Interface edits in a minibinder against the lipoprotein Blc

Target, outer membrane lipoprotein Blc from Pseudomonadota: MQPVAFRFRAAATWMAALPAAIAISGCAIGSGAKSRDADARLPSVDVASYMGEWKQVAHIPNWFQRQCVSGTKATYKLLERGQIEVRNECQTKSGPDSVVGLARPRAGATVDSGQLRPASLEVAFAPQWLRWMPLVWANYDVVYLSPDRRVAIVTEPSRTYMWVLSRTSDVDASVWRDVESRLAELGFARDQWVKDRS

Starting binder, 79 residues: HNFTEFSFKMGRTEYLLGIDAALKAGDAKQAREVLAQLKDYFKDYMENGDPKQVERRAAGIKELLSVVEDKIEALEASQ

Co-folded model of the target and the binder:
Amino acid sequence: MQPVAFRFRAAATWMAALPAAIAISGCAIGSGAKSRDADARLPSVDVASYMGEWKQVAHIPNWFQRQCVSGTKATYKLLERGQIEVRNECQTKSGPDSVVGLARPRAGATVDSGQLRPASLEVAFAPQWLRWMPLVWANYDVVYLSPDRRVAIVTEPSRTYMWVLSRTSDVDASVWRDVESRLAELGFARDQWVKDRS
Amino acid sequence: HNFTEFSFKMGRTEYLLGIDAALKAGDAKQAREVLAQLKDYFKDYMENGDPKQVERRAAGIKELLSVVEDKIEALEASQ
Repeated sequence: MQPVAFRFRAAATWMAALPAAIAISGCAIGSGAKSRDADARLPSVDVASYMGEWKQVAHIPNWFQRQCVSGTKATYKLLERGQIEVRNECQTKSGPDSVVGLARPRAGATVDSGQLRPASLEVAFAPQWLRWMPLVWANYDVVYLSPDRRVAIVTEPSRTYMWVLSRTSDVDASVWRDVESRLAELGFARDQWVKDRS
Repeated sequence: HNFTEFSFKMGRTEYLLGIDAALKAGDAKQAREVLAQLKDYFKDYMENGDPKQVERRAAGIKELLSVVEDKIEALEASQ
């Protein structure tokens, strides 16, 4: 047994598990002041219209997407009782990688007439037999949605990570201006994030 | 390691998926090796993480490790 070799090998084994939308969440646990995500989150989002495929078009670079070279996307599918299947995929140098997890309304959020209020989920990619545990869930905050609902910004309370998701690879210049303005409002410096290659 | 809230959650998930893969393969020895790495990761977190977050999470970490240990033990007992 080679513990040192295994650490490298363990990282290689899980690379497919960490596409973009997995990379969600800070924690709103603790002081109420850290709940500034309440000020940033959309008041609501229509759950049914949020489902389907979202392409990653910009992000803050992170270690768990280091293998992804192109084609990073998330697909959301509504399940029973308000749960959401999350499938994250990307292309790597060695081929496609994917992982499946679960999302649900964040504690304190409500769904009424198909509207999630506020637009905040929690997501888990841990194995199903561990998903009953609160520790394995991470926050997913929608902080921008374009007027046509085709472009979204997702982040988490710590503002360490951020993703811009789009229904299509091309995003209009006017929507990019709105996205960049919103990111600046939230305290993201332009040099923290990059546009993805299409 | 950067032990912001988010980095802690992502690092934990990677090890848990590895343990699950080993369990699905029937490889209890591999599952134990990955569990040992997860324990080292949590030890590093307990020592170097934000003290308020660490205090809040200590019981949940112990419970998680106990549940994972029981799962591996069940596989070992079946072999």

The site was largely hydrophobic. Binder helix 1 ran from an aromatic patch on the target (W63, F64, Y161, W163) to the target's F125–A138 stretch, where helix 3 also lay. All structures and outcomes here were computational predictions, judged at the interface, and none was measured. Each mutant was made from and compared with the reference, the best design so far.

The first mutant was F6W/V68T. Binder F6 had rested against target I24, F64, E156, Y161 and W163, and binder V68 against target W129 and L130. Predicted engagement was comparable to the reference, which stayed. W6 kept only the aromatic partners, T68 lost L130, and binder S7 gained a hydrogen bond to target W63, perhaps offsetting the losses.

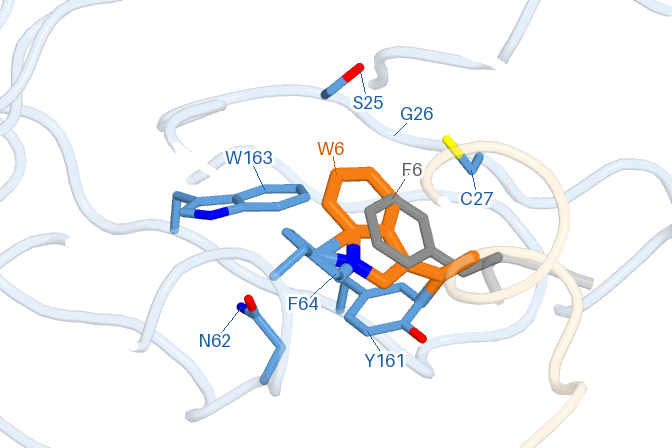
F6W near target F64, Y161 and W163, with the old side chain gray, the new one orange and target residues blue. These views use one predicted model apiece and draw its polar contacts as dashes; the description keeps to bonds found in a majority of the models.

Next came K71R, at a helix 3 lysine lying against target W129. The target was expected to be held about as tightly, so the edit was left out. The pose shifted, but arginine met the same tryptophan, suggesting that either long side chain could cover the ring.

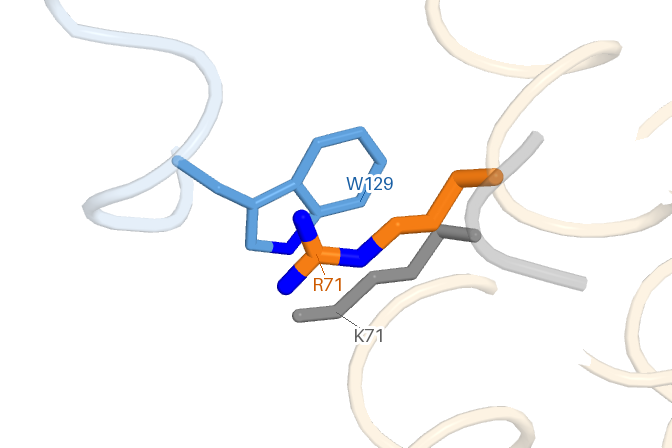
K71R beside target W129.

F6V/K71W replaced the phenylalanine in the aromatic patch and the lysine on target W129. Modelled binding dropped sharply, and the mutant was discarded. W71 still met W129, but V6 reached only target Y161. Valine was probably too small for the patch, though the edits were not tested separately.

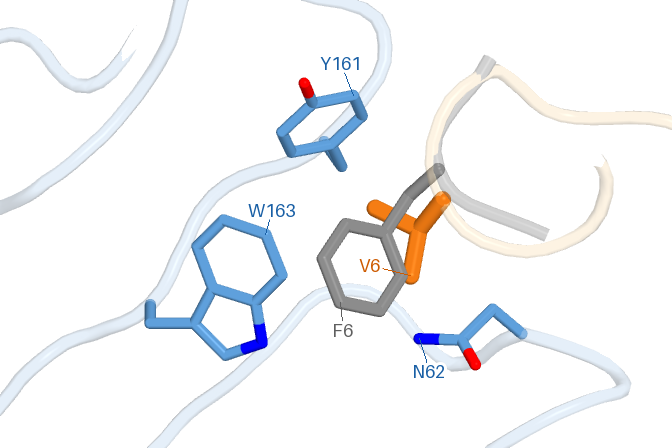
F6V near target N62, Y161 and W163, with the old binder laid onto the new pose.

I19R/Q37L changed a helix 1 isoleucine with no steady target contact and a helix 2 glutamine that touched the target's own F6. Predicted recognition was far poorer than in the reference, and neither edit was kept. The binder could not be placed reliably, so no contacts explained the result.

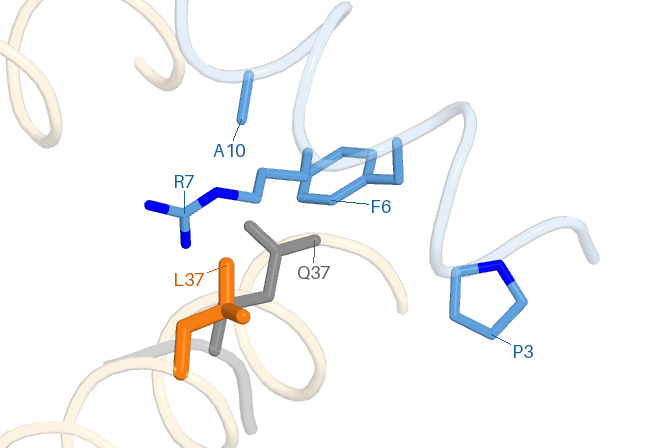
Q37L near target P3, F6, R7 and A10, with the mutant laid onto the earlier pose.

N2D/K71R paired an edit at loop residue N2, which had no steady partner, with another try of arginine on target W129. This mutant showed improved predicted binding and became the reference. D2 hydrogen-bonded to target Y161, and in the shifted pose binder E14 formed a salt bridge with target R66. Since K71R alone had been neutral, the aspartate, a good acceptor for a tyrosine hydroxyl, was the likelier cause.

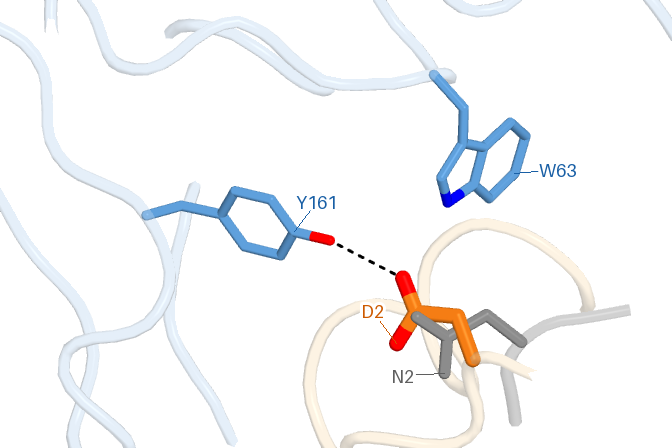
N2D beside target W63 and Y161.

D2N/V34T/R71K reverted the residues touching target Y161 and W129 and altered binder V34, then without a steady contact. Binding was estimated to be greatly diminished, and the reference stood. The hydrogen bond to Y161 and the salt bridge to target R66 both disappeared. Those losses may have mattered, but so may the threonine, the sole difference from the starting design.

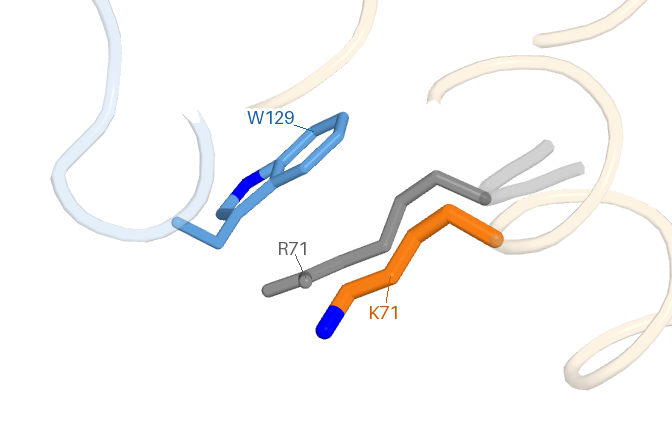
R71K beside target W129.

In S7G/R57N/L75F, the old serine had grazed target W63 and Y161, the arginine had leaned on target L135, and the leucine had no steady partner. Computed engagement improved, and all three edits were carried forward. G7 brushed W63, N57 kept L135, and F75 stayed off the interface. Binder L64 regained an earlier contact with L135, while binder L23 left target W129. These changes singled out no edit as the cause.

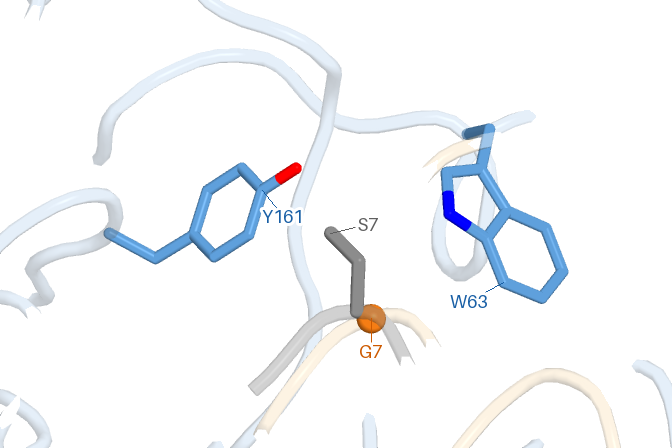
S7G beside target W63 and Y161.

E14K reversed the charge of the glutamate that touched target W63 and paired with target R66. The target was predicted to be held more weakly, so glutamate stayed. K14 lay against target M15 instead, and binder L17 and V34 lost target M15 and F8, respectively. The broken salt bridge, the lost packing or both could have been responsible.

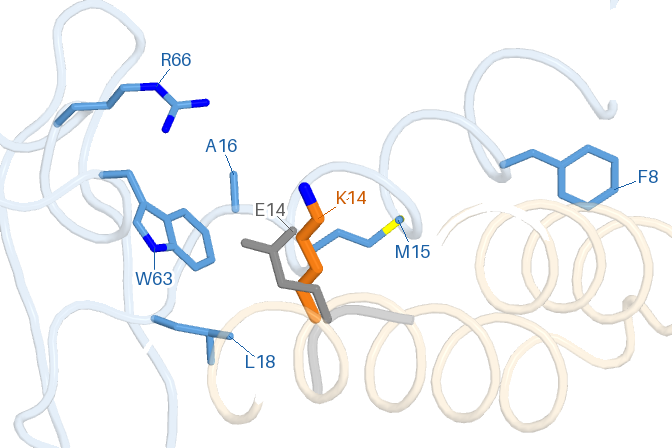
E14K among target F8, M15, W63 and R66.

R12M replaced a helix 1 arginine that lay against target L135 and hydrogen-bonded to its backbone. Modelled binding rose, making this the reference. Methionine gave up the hydrogen bond but touched both L135 and target V136, while binder T4 gained target S158. A nonpolar side chain apparently suited this greasy surface better than a charged one.

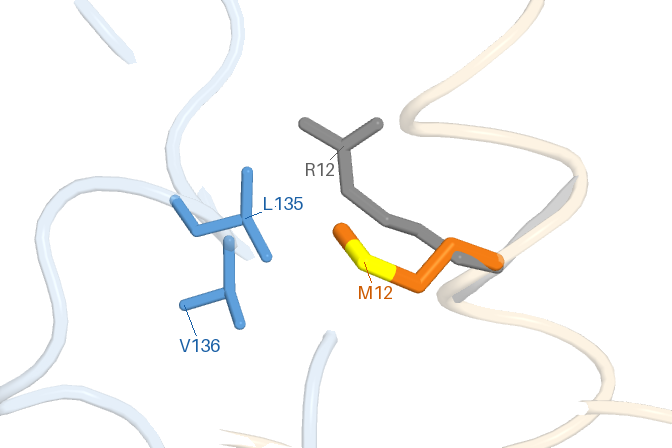
R12M beside target L135 and V136.

D2N/E14R removed the acidic partners of target Y161 and R66. Predicted recognition about equalled that of the reference, which was retained. N2 made only glancing contacts, and R14 lay against target A10 and W63 with no salt bridge. A positive charge at position 14 was thus tolerable here, perhaps because arginine, unlike lysine, kept W63.

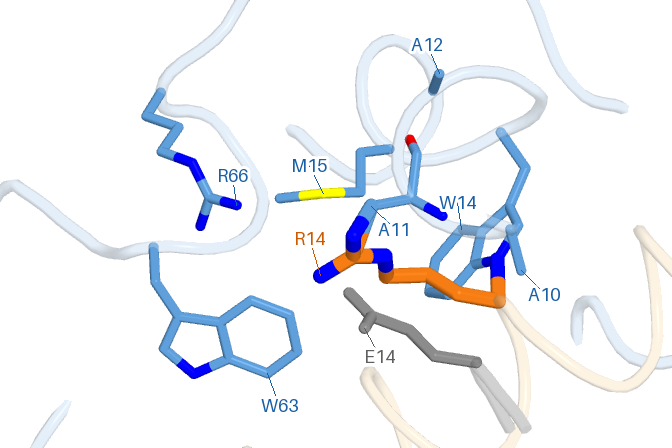
E14R among target A10, A12, W63 and R66.

D2N/M12R/R71K restored the original residues where the reference touched target Y161, the L135–V136 pair and W129. The mutant showed greatly reduced predicted binding and was set aside. N2 moved to target W63, K71 stayed on W129, and R12 recovered its backbone hydrogen bond but lost V136. This fitted a preference for methionine at position 12, without isolating it.

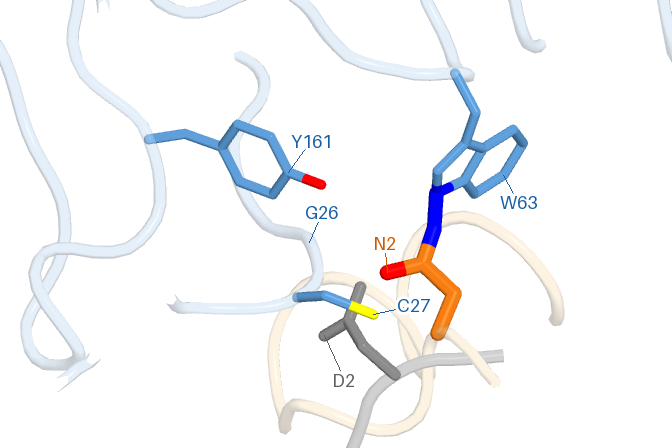
D2N near target G26, C27, W63 and Y161.

F8M/M12D/R71Y changed binder F8, which skimmed target L135, along with the residues on target L135–V136 and W129. Binding was estimated to fall steeply, and the edits were dropped. The binder took a different pose, with M8 against target residues including Q56, N88 and W163, D12 on target F64, and Y71 still on W129. A carboxylate facing the hydrophobic pair may have disfavored the old pose, though the other edits could have contributed.

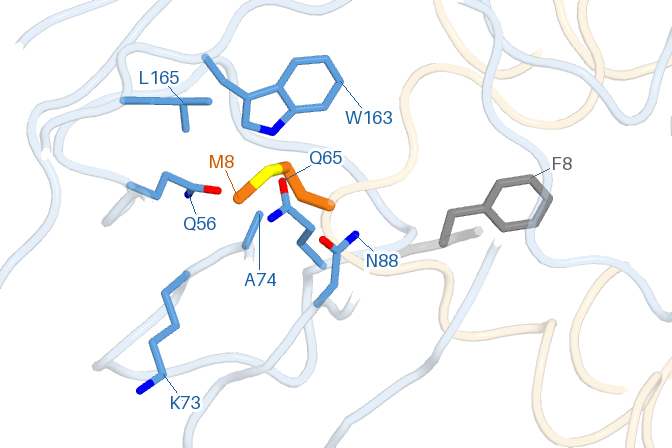
F8M near target Q56, Q65, N88 and W163, with the old binder laid onto the new pose.

D2N/R71K again reverted the partners of target Y161 and W129, this time with M12 in place. Computed engagement was comparable, leaving the reference unchanged. N2 only brushed target T160 and Y161, and K71 kept W129. The hydrogen bond from D2 seemed dispensable in this background, and the contrast with D2N/M12R/R71K pointed to position 12 for that mutant's large loss.

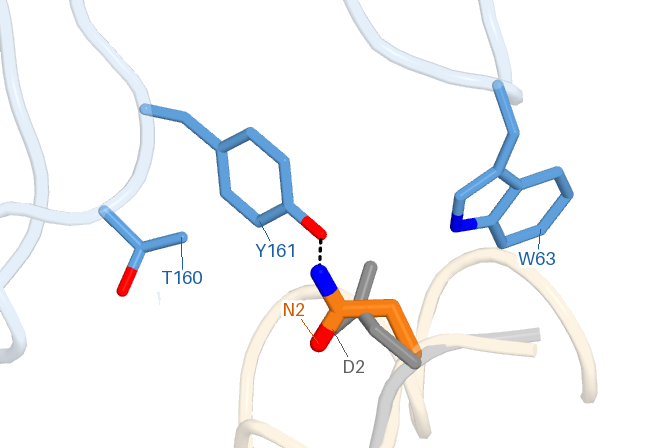
D2N near target W63, T160 and Y161, with the old binder laid onto the new pose.

F6L/G7Q/R71M altered the phenylalanine in the aromatic patch, the glycine grazing target W63 and Y161, and the arginine on target W129. The expected hold on the target was about the same, and the edits were not adopted. L6 lost target A138 and Y140 but kept F64, E156, Y161 and W163, while Q7 made light contacts and M71 covered W129. Leucine apparently filled enough of the patch, where valine had not.

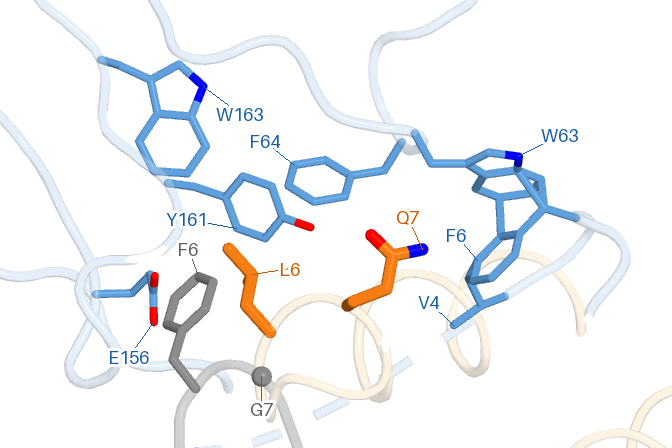
F6L/G7Q among target W63, F64, E156, Y161 and W163.

H1Q/M12I/R71K changed the terminal histidine on target W63 and the residues on target L135–V136 and W129. Modelled binding held steady, and the reference remained. Q1 moved to target I22, I12 touched only L135, K71 kept W129, and binder Y15 gained target W14. Nonpolar character at position 12 may therefore have mattered more than reaching V136.

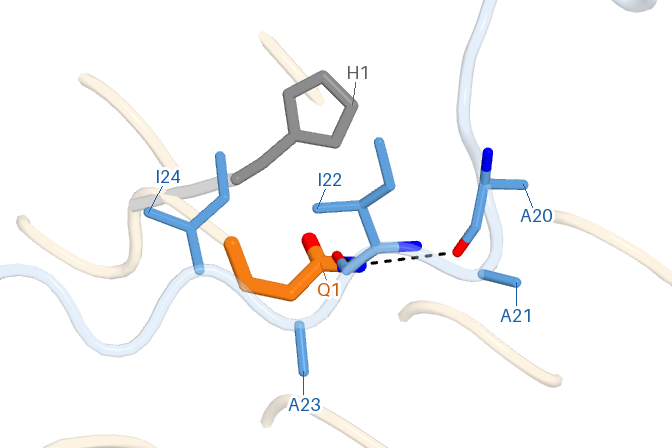
H1Q near target A20 through I24, with the old binder laid onto the new pose.

The best design overall carried N2D/S7G/R12M/R57N/K71R/L75F. It was predicted to bind far better than the start, with a confidently modelled interface.

Final binder: HDFTEFGFKMGMTEYLLGIDAALKAGDAKQAREVLAQLKDYFKDYMENGDPKQVERNAAGIKELLSVVEDRIEAFEASQ

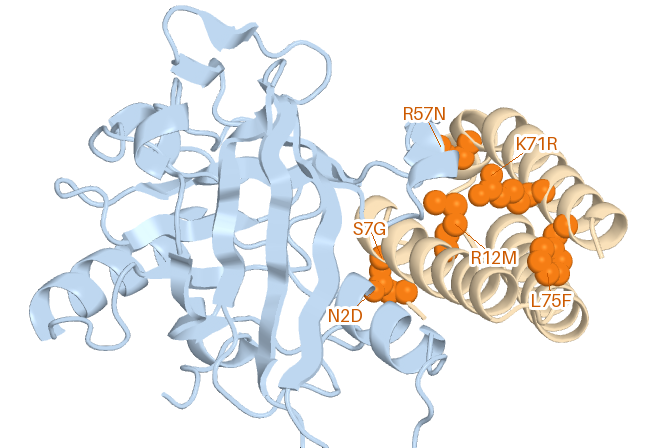
The final complex, with the target pale blue, the binder pale orange and side chains that differ from the start as orange spheres.

The predictions favored a binder that covered both hydrophobic parts of the site. Position 6 suited a large nonpolar side chain (phenylalanine, tryptophan or leucine) against target F64, Y161 and W163. Position 12 gave the clearest preference, for methionine against target L135 and V136, with isoleucine tolerated. Binder L16, L64, V67 and V68 supplied further packing along target P127–L135, and binder K9 and D20 hydrogen-bonded to target W137 and W129, though none of these was edited alone.

Aspartate at position 2 and glutamate at 14 offered polar contacts to target Y161 and R66 but appeared replaceable in the final background, and position 71 accepted lysine, arginine or methionine on target W129. The predictions argued against a charged residue at 12 and lysine at 14 and, less certainly because other edits came with them, against valine at 6 and either half of I19R/Q37L.